# Interface mutations in an antibody Fv against dUTP diphosphatase

The target is dUTP diphosphatase from the Terrabacteria group: MRKFEVIKAYLDQNIQKPKRSSKFSAGYDIESAEDLSIAPGEIKKVPTGLKVLMPNDEVLMIYPRSSLGIKKGLITSNAVGVVDSDYYNNLDNEGHLMIPLYNFSKEVVEIKKGERVAQGIFQKYFLTEDDEATEKRLGGFGSTGQ

The starting Fv, numbered sequentially along each chain, is: VH: QVQLQESGPGLVAPSQSLSITCTVSGFSLTSYNVNWVRQPPGKGLEWLGMILSIGGTGYNSALKSRLSISKDNSKSQVFLKMNSLHTDDTARYYCAREDLEGLDYWGQGTTLTVSS VL: DIVLTQSPASLSASVGETVTITCRASGNVHDDLAWYQQKQGKSPQLLVYYADVLADGVPSRFSGSGSGTQYSLKINSLQPEDFGSYYCQHSHDDSYTFGGGTKLEIK

Structure prediction before any mutation:
């Protein structure tokens, strides 16, 4: 079972669920849920209004869009985001997917609601034979390093 | 109200240079890209280039050696310069605002005639 | 540069008909594809961006579709005001191109 859902705080804001750009492309286009400004040198977490449900043997990888780097001077501050399956419905933020963007330009950069700010790819992952992680995640964004 | 207005010389001789000014209002040039597009009489649209909100430029590769785009953010003006004009450069020249990967507001355009 | 091949170059249709215009890109434009309408003697007007998102104020009888290198503009139930020229355009990366245009004429 794999889907994007709108979090409670954004239910009345007409959040569009991500779509793929083509039949055989892997990436889902992720949009900003809000208008916001990013000052030169600032890192800002861009809200998406979304959470993601996926099987416990999958991960959602968040990649930058080339147009943000080339046209707006924005880069994802964590390079590639790793969204674990147990982030969904956590107690801190309901699993709210947020995209941390760093403004390396010399101008204030505007992001608009509905602007595509990242792409997400679902992937399978595998464990080492001696894996010992058994605790259930209860924390929100950044509690596991994402 | 978002508006763009092109202003240019109208008539220019071959081998001379063109300078067209796009004056914008209702938005900041530090927040939006501006594109230049031309249309020869009876023909389709041709992208010339753009200037980014952050100051970088992109150009039509076939025209790049003759084009220069710059802006003055404080005056809300974008400038198109084109050198070594040919009669084939006769066209209507537009500036347009870019937002969300679309050119959402266009000027009315200004006609350039290149003729001896 | 990515070349956009638009077809047909012209077409005739009657009011009330449905038409489809296609735009083929020589490389993947990743849905950074827009459609414009231009009426005789006027500036172009944005119809669609992100391949399938209608611009504000555009009637719902217009729709964009496609992905990768293949895109379409569909106009359902043509109205008299829909006749004119249509252009696709990509904004992928920092070098944009327009398609060659499609002239839609009343039959």
């Amino acid at each position: 079972m794999r889907k994007f859902e709108v979090i409670k705080a954004y239910l009345d804001q007409n959040i569009q669920k991500p779509k793929r750009s083509s039949k055989f492309s892997a990436g889902y286009d992720i949009e900003s849920a809000e208008d916001l400004s990013i000052a030169p040198g600032e890192i800002k977490k861009v809200p998406t209004g979304l959470k993601v449900l996926m099987p416990n043997d999958e991960v959602l990888m968040i990649y930058p869009r080339s147009s943000l780097g080339i046209k707006k001077g924005l880069i994802t501050s964590n390079a590639v985001g790793v969204v674990d399956s147990d982030y969904y419905n956590n107690l801190d933020n309901e699993g709210h997917l947020m995209i941390p963007l760093y403004n390396f330009s010399k101008e204030v950069v505007e992001i608009k609601k509905g602007e595509r700010v990242a792409q997400g790819i679902f992937q399978k992952y595998f464990l080492t034979e001696d894996d010992e992680a058994t605790e259930k995640r209860l924390g929100g964004f950044g509690s596991t390093g994402q | 109200q978002v508006q763009l207005q092109e202003s240019g010389p109208g008539l220019v001789a071959p081998s001379q240079s063109l300078s067209i000014t796009c004056t914008v209002s209702g938005f900041s040039l530090t927040s939006y890209n501006v594109n230049w597009v031309r249309q020869p009489p009876g023909k389709g649209l041709e992208w010339l280039g753009m200037i980014l909100s952050i100051g970088g430029t992109g150009y039509n590769s076939a025209l790049k050696s003759r084009l220069s785009i710059s802006k003055d953010n404080s005056k809300s003006q974008v400038f198109l310069k084109m050198n070594s004009l040919h009669t084939d450069d006769t066209a209507r020249y537009y500036c347009a605002r870019e937002d969300l990967e679309g050119l959402d507001y266009w000027g009315q355009g200004t006609t350039l005639t290149v003729s001896s | 540069d990515i070349v956009l091949t638009q077809s047909p170059a012209s077409l005739s249709a009657s009011v009330g008909e449905t038409v489809t215009i296609t735009c083929r890109a020589s490389g993947n434009v990743h849905d950074d594809l827009a459609w414009y309408q231009q009426k005789q003697g006027k500036s172009p007007q944005l119809l669609v961006y992100y391949a399938d998102v209608l611009a504000d104020g555009v009637p719902s009888r217009f729709s964009g579709s496609g992905s990768g290198t293949q895109y379409s503009l569909k106009i359902n139930s043509l109205q008299p005001e829909d006749f004119g020229s249509y252009y696709c355009q990509h904004s992928h990366d920092d070098s944009y191109t327009f398609g060659g245009g499609t002239k839609l004429e009343i039959k």

All structures and binding effects described here are computed predictions rather than measurements.

## Contacts with target E110, S66, E107 and K19

The first variant combines heavy-chain S31I with light-chain D93E. Heavy-chain S31 only grazes target E110, and light-chain D93 hydrogen-bonds to target S66. Set against the starting design, the variant is predicted to bind better. I31 now rests against target E110, E93 trades the hydrogen bond for contact with target I70, and heavy-chain I54 reaches target E107. The larger side chains probably cover more surface, though their contributions cannot be separated. This variant becomes the baseline, the best design so far, which is replaced only when a variant improves on it.

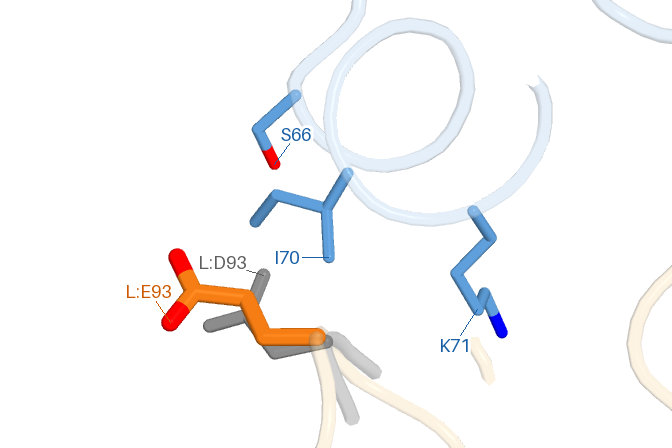
Light-chain D93E is shown with target S66, I70 and K71, with the old side chain gray, the new one orange and target residues blue. Only one of the repeated predictions is pictured each time, with dashes for its possible hydrogen bonds; some don't hold up in repeat predictions, and the text doesn't count them.

Heavy-chain T30I and light-chain D52E alter a contact with target E107 and a salt bridge to target K19, respectively. Predicted affinity turns out lower. Both new residues merely brush the target. The lost salt bridge suggests that keeping a charge is not enough when side-chain length changes.

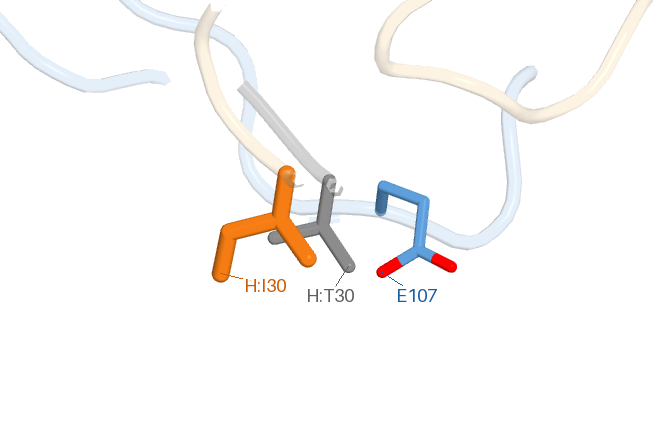
Heavy-chain T30I is shown with target E107.

## The heavy-chain loops and their light-chain neighbors

Heavy-chain I31S/L100H restores the original serine beside target E110 and replaces the leucine lying against target E115. Predicted recognition is much poorer, and the complex cannot be modelled reliably. Since the starting design tolerates S31, the more polar histidine is the likelier cause.

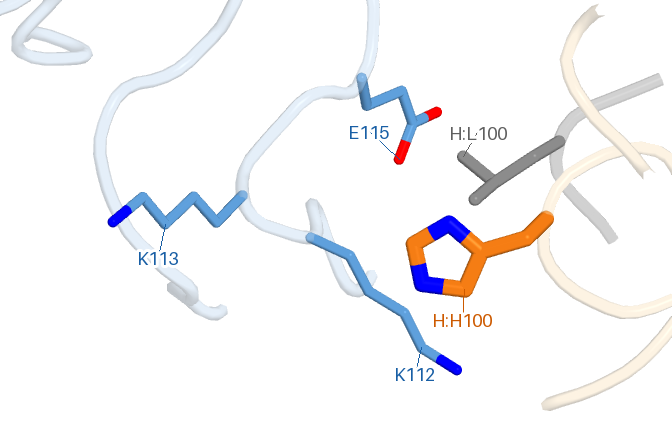
Heavy-chain L100H is shown with target K112, K113 and E115.

The next variant joins heavy-chain N33H to light-chain H30D/D52F. N33 hardly reaches target K71, H30 has no stable partner, and D52 pairs with target K19. Against the baseline, modelled binding is superior. H33 lies against target K71, and F52 replaces the salt bridge with a packing contact to target K19. D30 forms a salt bridge to target R65, despite sitting near the acidic target D29. Rings may suit the long hydrocarbon stems of these lysines, although no mutation is isolated. All three enter the baseline.

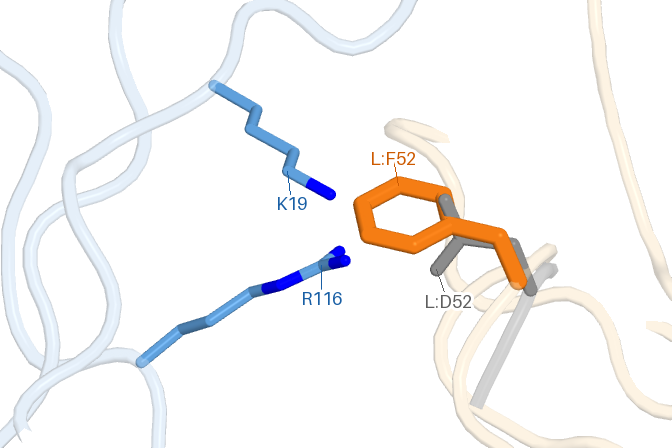
Light-chain D52F is shown with target K19 and R116.

Heavy-chain I54L is combined with light-chain D94L/Y96L. I54 spans target K71, K72, S105 and E107, D94 skims target I70, and Y96 hydrogen-bonds to target K71. Computed affinity is lower. L94 settles against target I70, but L54 loses target K71 and L96 has no lasting contact. Light-chain D30 also shifts from target R65 to S21 and R116. The reduced hold on target K71 plausibly outweighs the gains.

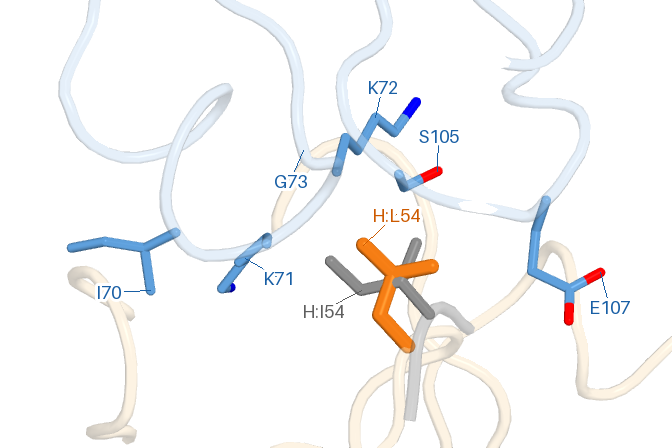
Heavy-chain I54L is shown with target I70, K71, K72, G73, S105 and E107.

Heavy-chain L100Y with light-chain D32G/Y50W changes the contact with target E115, the D32 salt bridge to target R65, and the Y50 packing and hydrogen bonding at target R116. Recognition is predicted to be far poorer, with no dependable binding mode. Glycine cannot form the salt bridge and tryptophan lacks the tyrosine hydroxyl, so support may fail at both arginines.

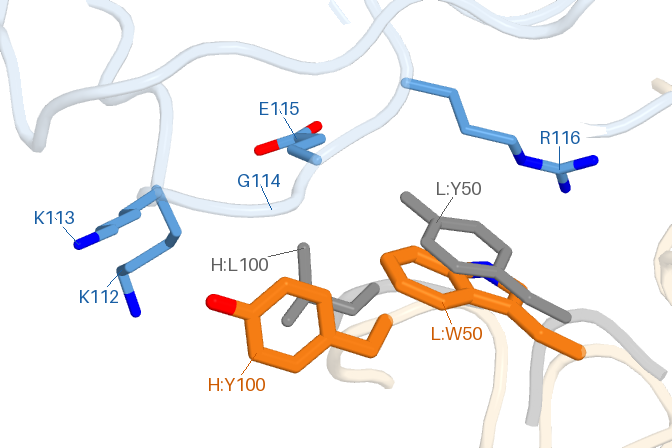
Light-chain Y50W and heavy-chain L100Y are shown with target K112 through R116.

Heavy-chain I54V/L100F changes the isoleucine beside target K71 and E107 and the leucine beside target E115. The variant is predicted to be inferior to the baseline. F100 adds contact with target K112, but V54 keeps only target K72 and S105. Valine is probably too short to span this patch, and that loss may mask any benefit from the ring.

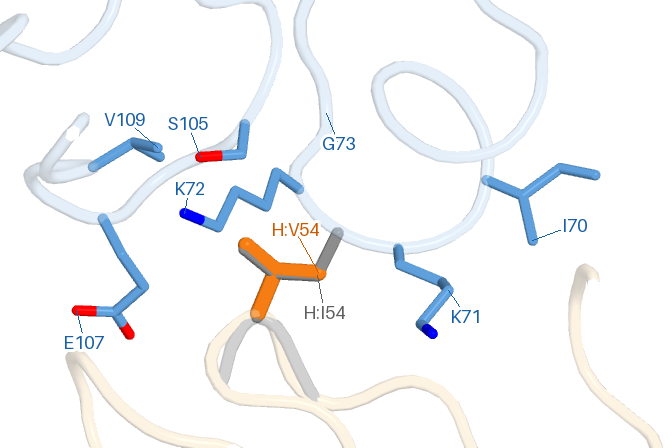
Heavy-chain I54V is shown with target I70 through G73, S105, E107 and V109.

## Around target K112 and R116

Heavy-chain I31L/Y32D is paired with light-chain Y50R. I31 contacts target E110, Y32 both lies against and hydrogen-bonds to target K112, and Y50 holds target R116. Modelled affinity comes out lower. L31 keeps its contact, but D32 finds no stable partner despite a charge complementary to lysine. R50 gains a salt bridge to target E31 and a hydrogen bond to the target G114 backbone, yet puts positive charge beside target R116. Heavy-chain E101 also loses its salt bridge to target K71. The lost contacts and repulsion probably outweigh the new bonds.

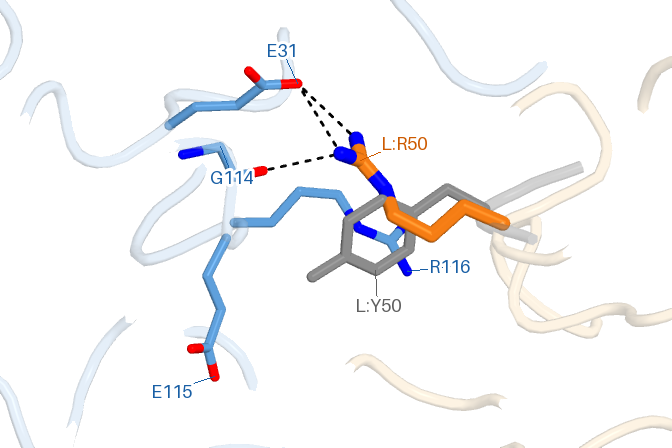
Light-chain Y50R is shown with target E31, G114, E115 and R116.

Heavy-chain L100F/G102A is combined with light-chain V29I. L100 touches target E115, while G102 and V29 make no sustained target contact. Predicted recognition is better. F100 covers target K112, G114 and E115, and heavy-chain E101 gains a salt bridge to target R65 and packing with target K71. Light-chain D30 exchanges its salt bridge to target R65 for a backbone hydrogen bond with target R116. The broad ring may fit this surface well. A102 and I29 remain out of contact but could shape their loops, so the gain cannot be assigned to F100 alone. All three are carried forward.

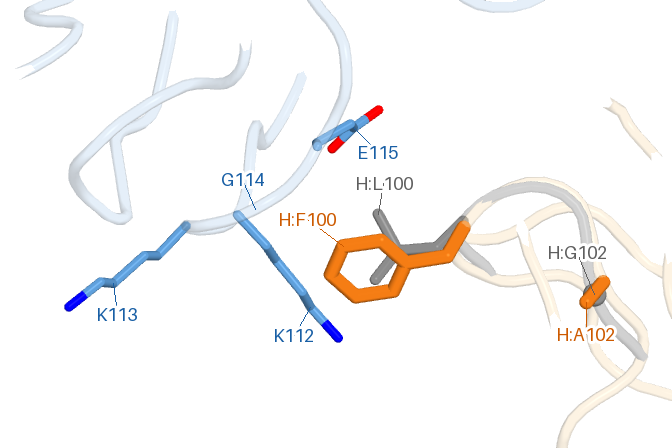
Heavy-chain L100F and G102A are shown with target K112 through E115.

## Target K71 and the flanking surfaces

Heavy-chain H33E with light-chain D30Q/Y96D replaces H33 and Y96, which both engage target K71, and D30, which bonds to target R116. Compared with the baseline, predicted binding is far inferior. Q30 keeps the backbone bond and reaches target S21, but E33 only grazes target K71 and K72, and D96 has no stable contact. Heavy-chain I54 and E101 also stop packing against target K71. This lysine appears to need a close-fitting enclosure more than additional negative charge.

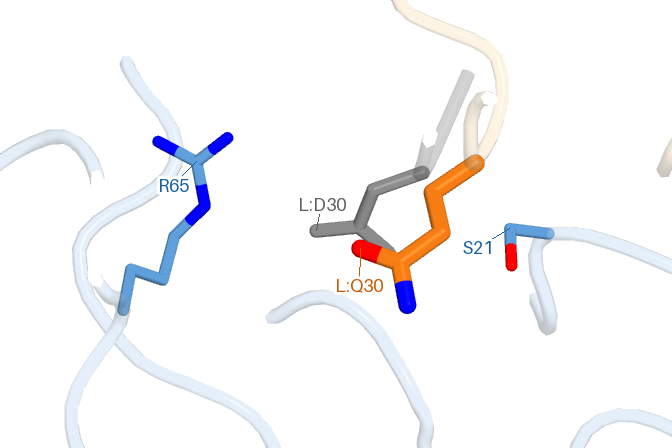
Light-chain D30Q is shown with target S21 and R65.

Heavy-chain I31M/Y32W changes the residues facing target E110 and K112. Expected affinity turns out much lower. Both new side chains still touch their partners, but W32 lacks the hydrogen bond. Heavy-chain T30 loses target E107, and heavy-chain I54 loses target K71. The larger ring may displace neighboring loops as well as removing a useful hydroxyl.

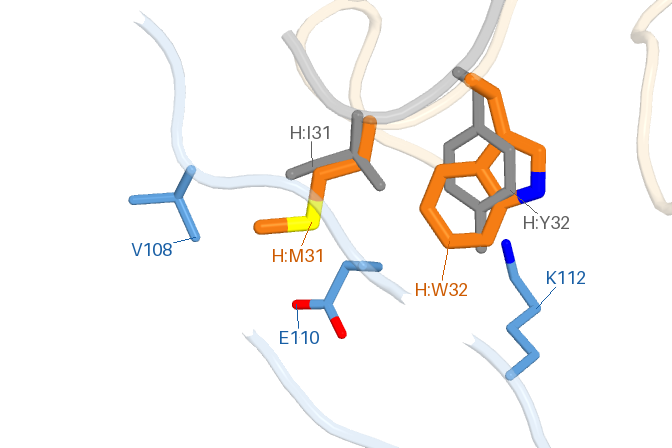
Heavy-chain I31M and Y32W are shown with target V108, E110 and K112.

Heavy-chain S53R/I54V is joined to light-chain Y50N. S53 lightly touches target K71 and E107, I54 spans the adjoining patch, and Y50 holds target R116. Modelled recognition is much poorer, and no reliable complex emerges. Arginine could crowd or repel target K71, while valine and asparagine offer less packing surface.

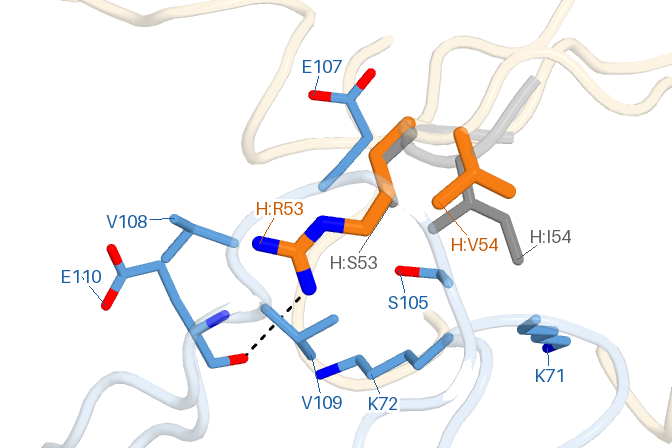
Heavy-chain I54V and S53R are shown with target K71, K72, S105 and E107 through E110.

Heavy-chain E98D/F100Y with light-chain Y50P alters the E98 salt bridge to target K71, the F100 contacts around target E115, and the Y50 contacts with target R116. The variant's predicted binding is far inferior to the baseline's, and its placement is uncertain. Aspartate may fall short of the lysine, and proline offers neither an aromatic face nor a hydroxyl. The added hydroxyl of Y100 may also fit poorly.

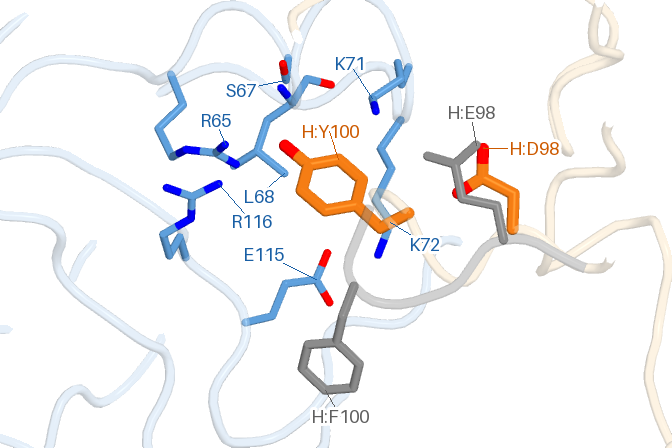
Heavy-chain F100Y and E98D, laid onto the baseline pose, are shown with target R65, S67, L68, K71, K72, E115 and R116.

Heavy-chain I31L/L52R is combined with light-chain Y96M. I31 rests on target E110, while L52 flanks target K71 and Y96 hydrogen-bonds to it. Computed affinity is much lower, with no trustworthy arrangement of the complex. Placing a positive charge beside this lysine while removing a hydrogen-bond partner is a plausible cause.

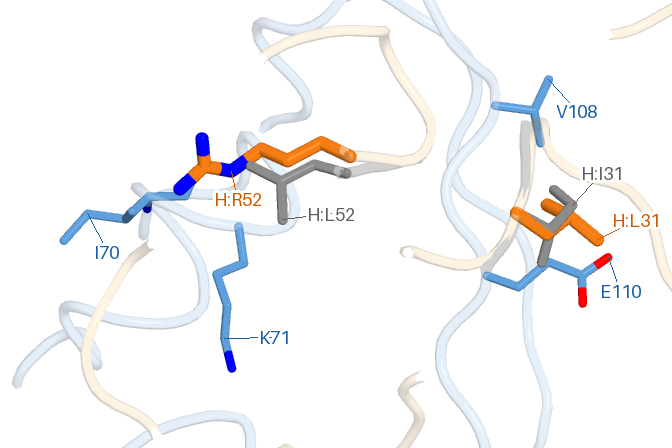
Heavy-chain I31L and L52R, laid onto the baseline pose, are shown with target I70, K71, V108 and E110.

Heavy-chain H33E/S53A/D99K changes H33, which lies against target K71, its lightly touching neighbor S53, and D99, which forms a salt bridge to target K112. Recognition is predicted to be far poorer, and the binding mode is unresolved. K99 would turn attraction into repulsion at target K112, and E33 removes a ring from beside target K71.

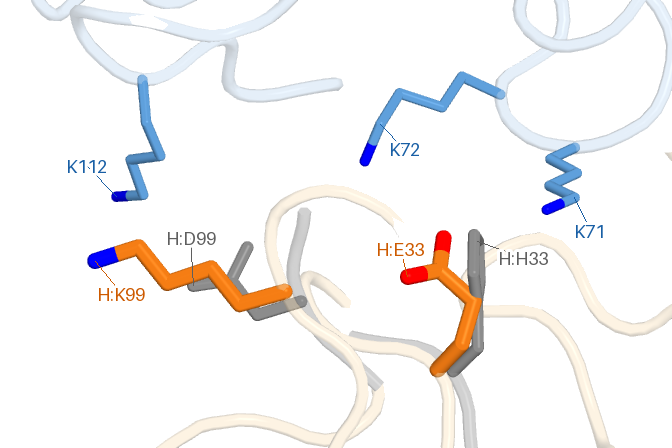
Heavy-chain H33E and D99K are shown with target K71, K72 and K112.

Heavy-chain L52E/I54T with light-chain D94H replaces two hydrophobic residues bordering target K71 and an aspartate touching target I70. Against the baseline, modelled binding is greatly inferior, and the Fv cannot be placed with confidence. Polar replacements probably serve poorly where the original side chains meet the lysine's hydrocarbon stem.

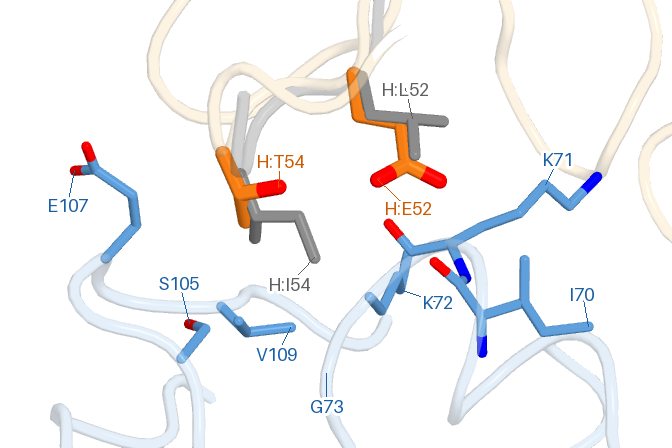
Heavy-chain I54T and L52E, laid onto the baseline pose, are shown with target I70 through G73, S105, E107 and V109.

Heavy-chain I31Q is combined with light-chain S91G/Y96L. I31 contacts target E110, while S91, through its backbone, and Y96 both hydrogen-bond to target K71. Predicted affinity is far lower, again without a reliable complex. Leucine cannot supply the tyrosine's hydrogen bond, and glycine may loosen the backbone that presents the other bond.

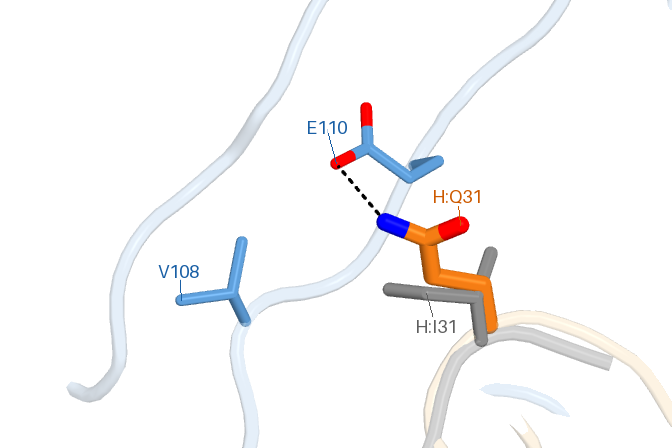
Heavy-chain I31Q is shown with target V108 and E110.

## The resulting interface

The best design carries heavy-chain S31I/N33H/L100F/G102A and light-chain V29I/H30D/D52F/D93E. It is predicted to bind far better than the starting Fv, and its modelled interface is moderately confident.

Its sequence is: VH: QVQLQESGPGLVAPSQSLSITCTVSGFSLTIYHVNWVRQPPGKGLEWLGMILSIGGTGYNSALKSRLSISKDNSKSQVFLKMNSLHTDDTARYYCAREDFEALDYWGQGTTLTVSS VL: DIVLTQSPASLSASVGETVTITCRASGNIDDDLAWYQQKQGKSPQLLVYYAFVLADGVPSRFSGSGSGTQYSLKINSLQPEDFGSYYCQHSHEDSYTFGGGTKLEIK

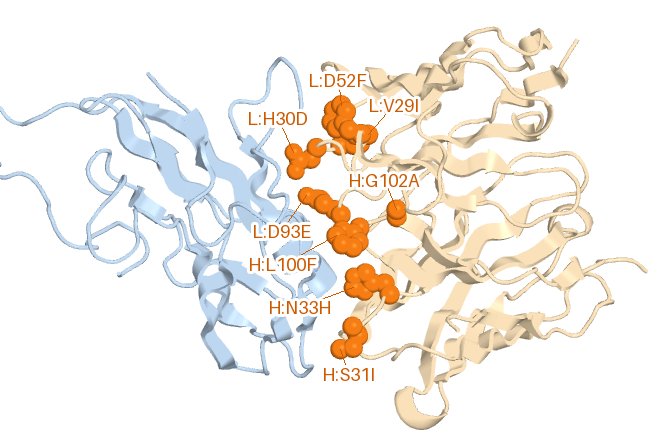
The whole final complex is shown with the target pale blue, the binder pale orange and side chains that differ from the start as orange spheres.

The predictions favor a close enclosure around target K71. Heavy-chain H33, L52 and I54 supply packing, heavy-chain E98 supplies a salt bridge, and light-chain Y96 and the S91 backbone supply hydrogen bonds. Nearby, light-chain E93 and D94 contact target I70, with E93 also bonding to target S66 and S67.

At target K112, the favored partners are heavy-chain Y32 and the acidic D99, with the nonpolar ring of heavy-chain F100 extending toward target E115. Heavy-chain T30 and I31 cover target E107 and E110. Target R65 and R116 are matched by acids at heavy-chain 101 and light-chain 32, and light-chain Y50 adds a ring and hydrogen bond at R116.

Because mutations are tested in groups, individual preferences remain inferences. The predictions argue against replacing heavy-chain Y32 or I54 or light-chain Y50 or Y96, and against histidine or tyrosine at heavy-chain 100. They also disfavor new positive charges beside the target's lysines and arginines, and acids introduced at the expense of well-fitting rings or hydrophobic side chains.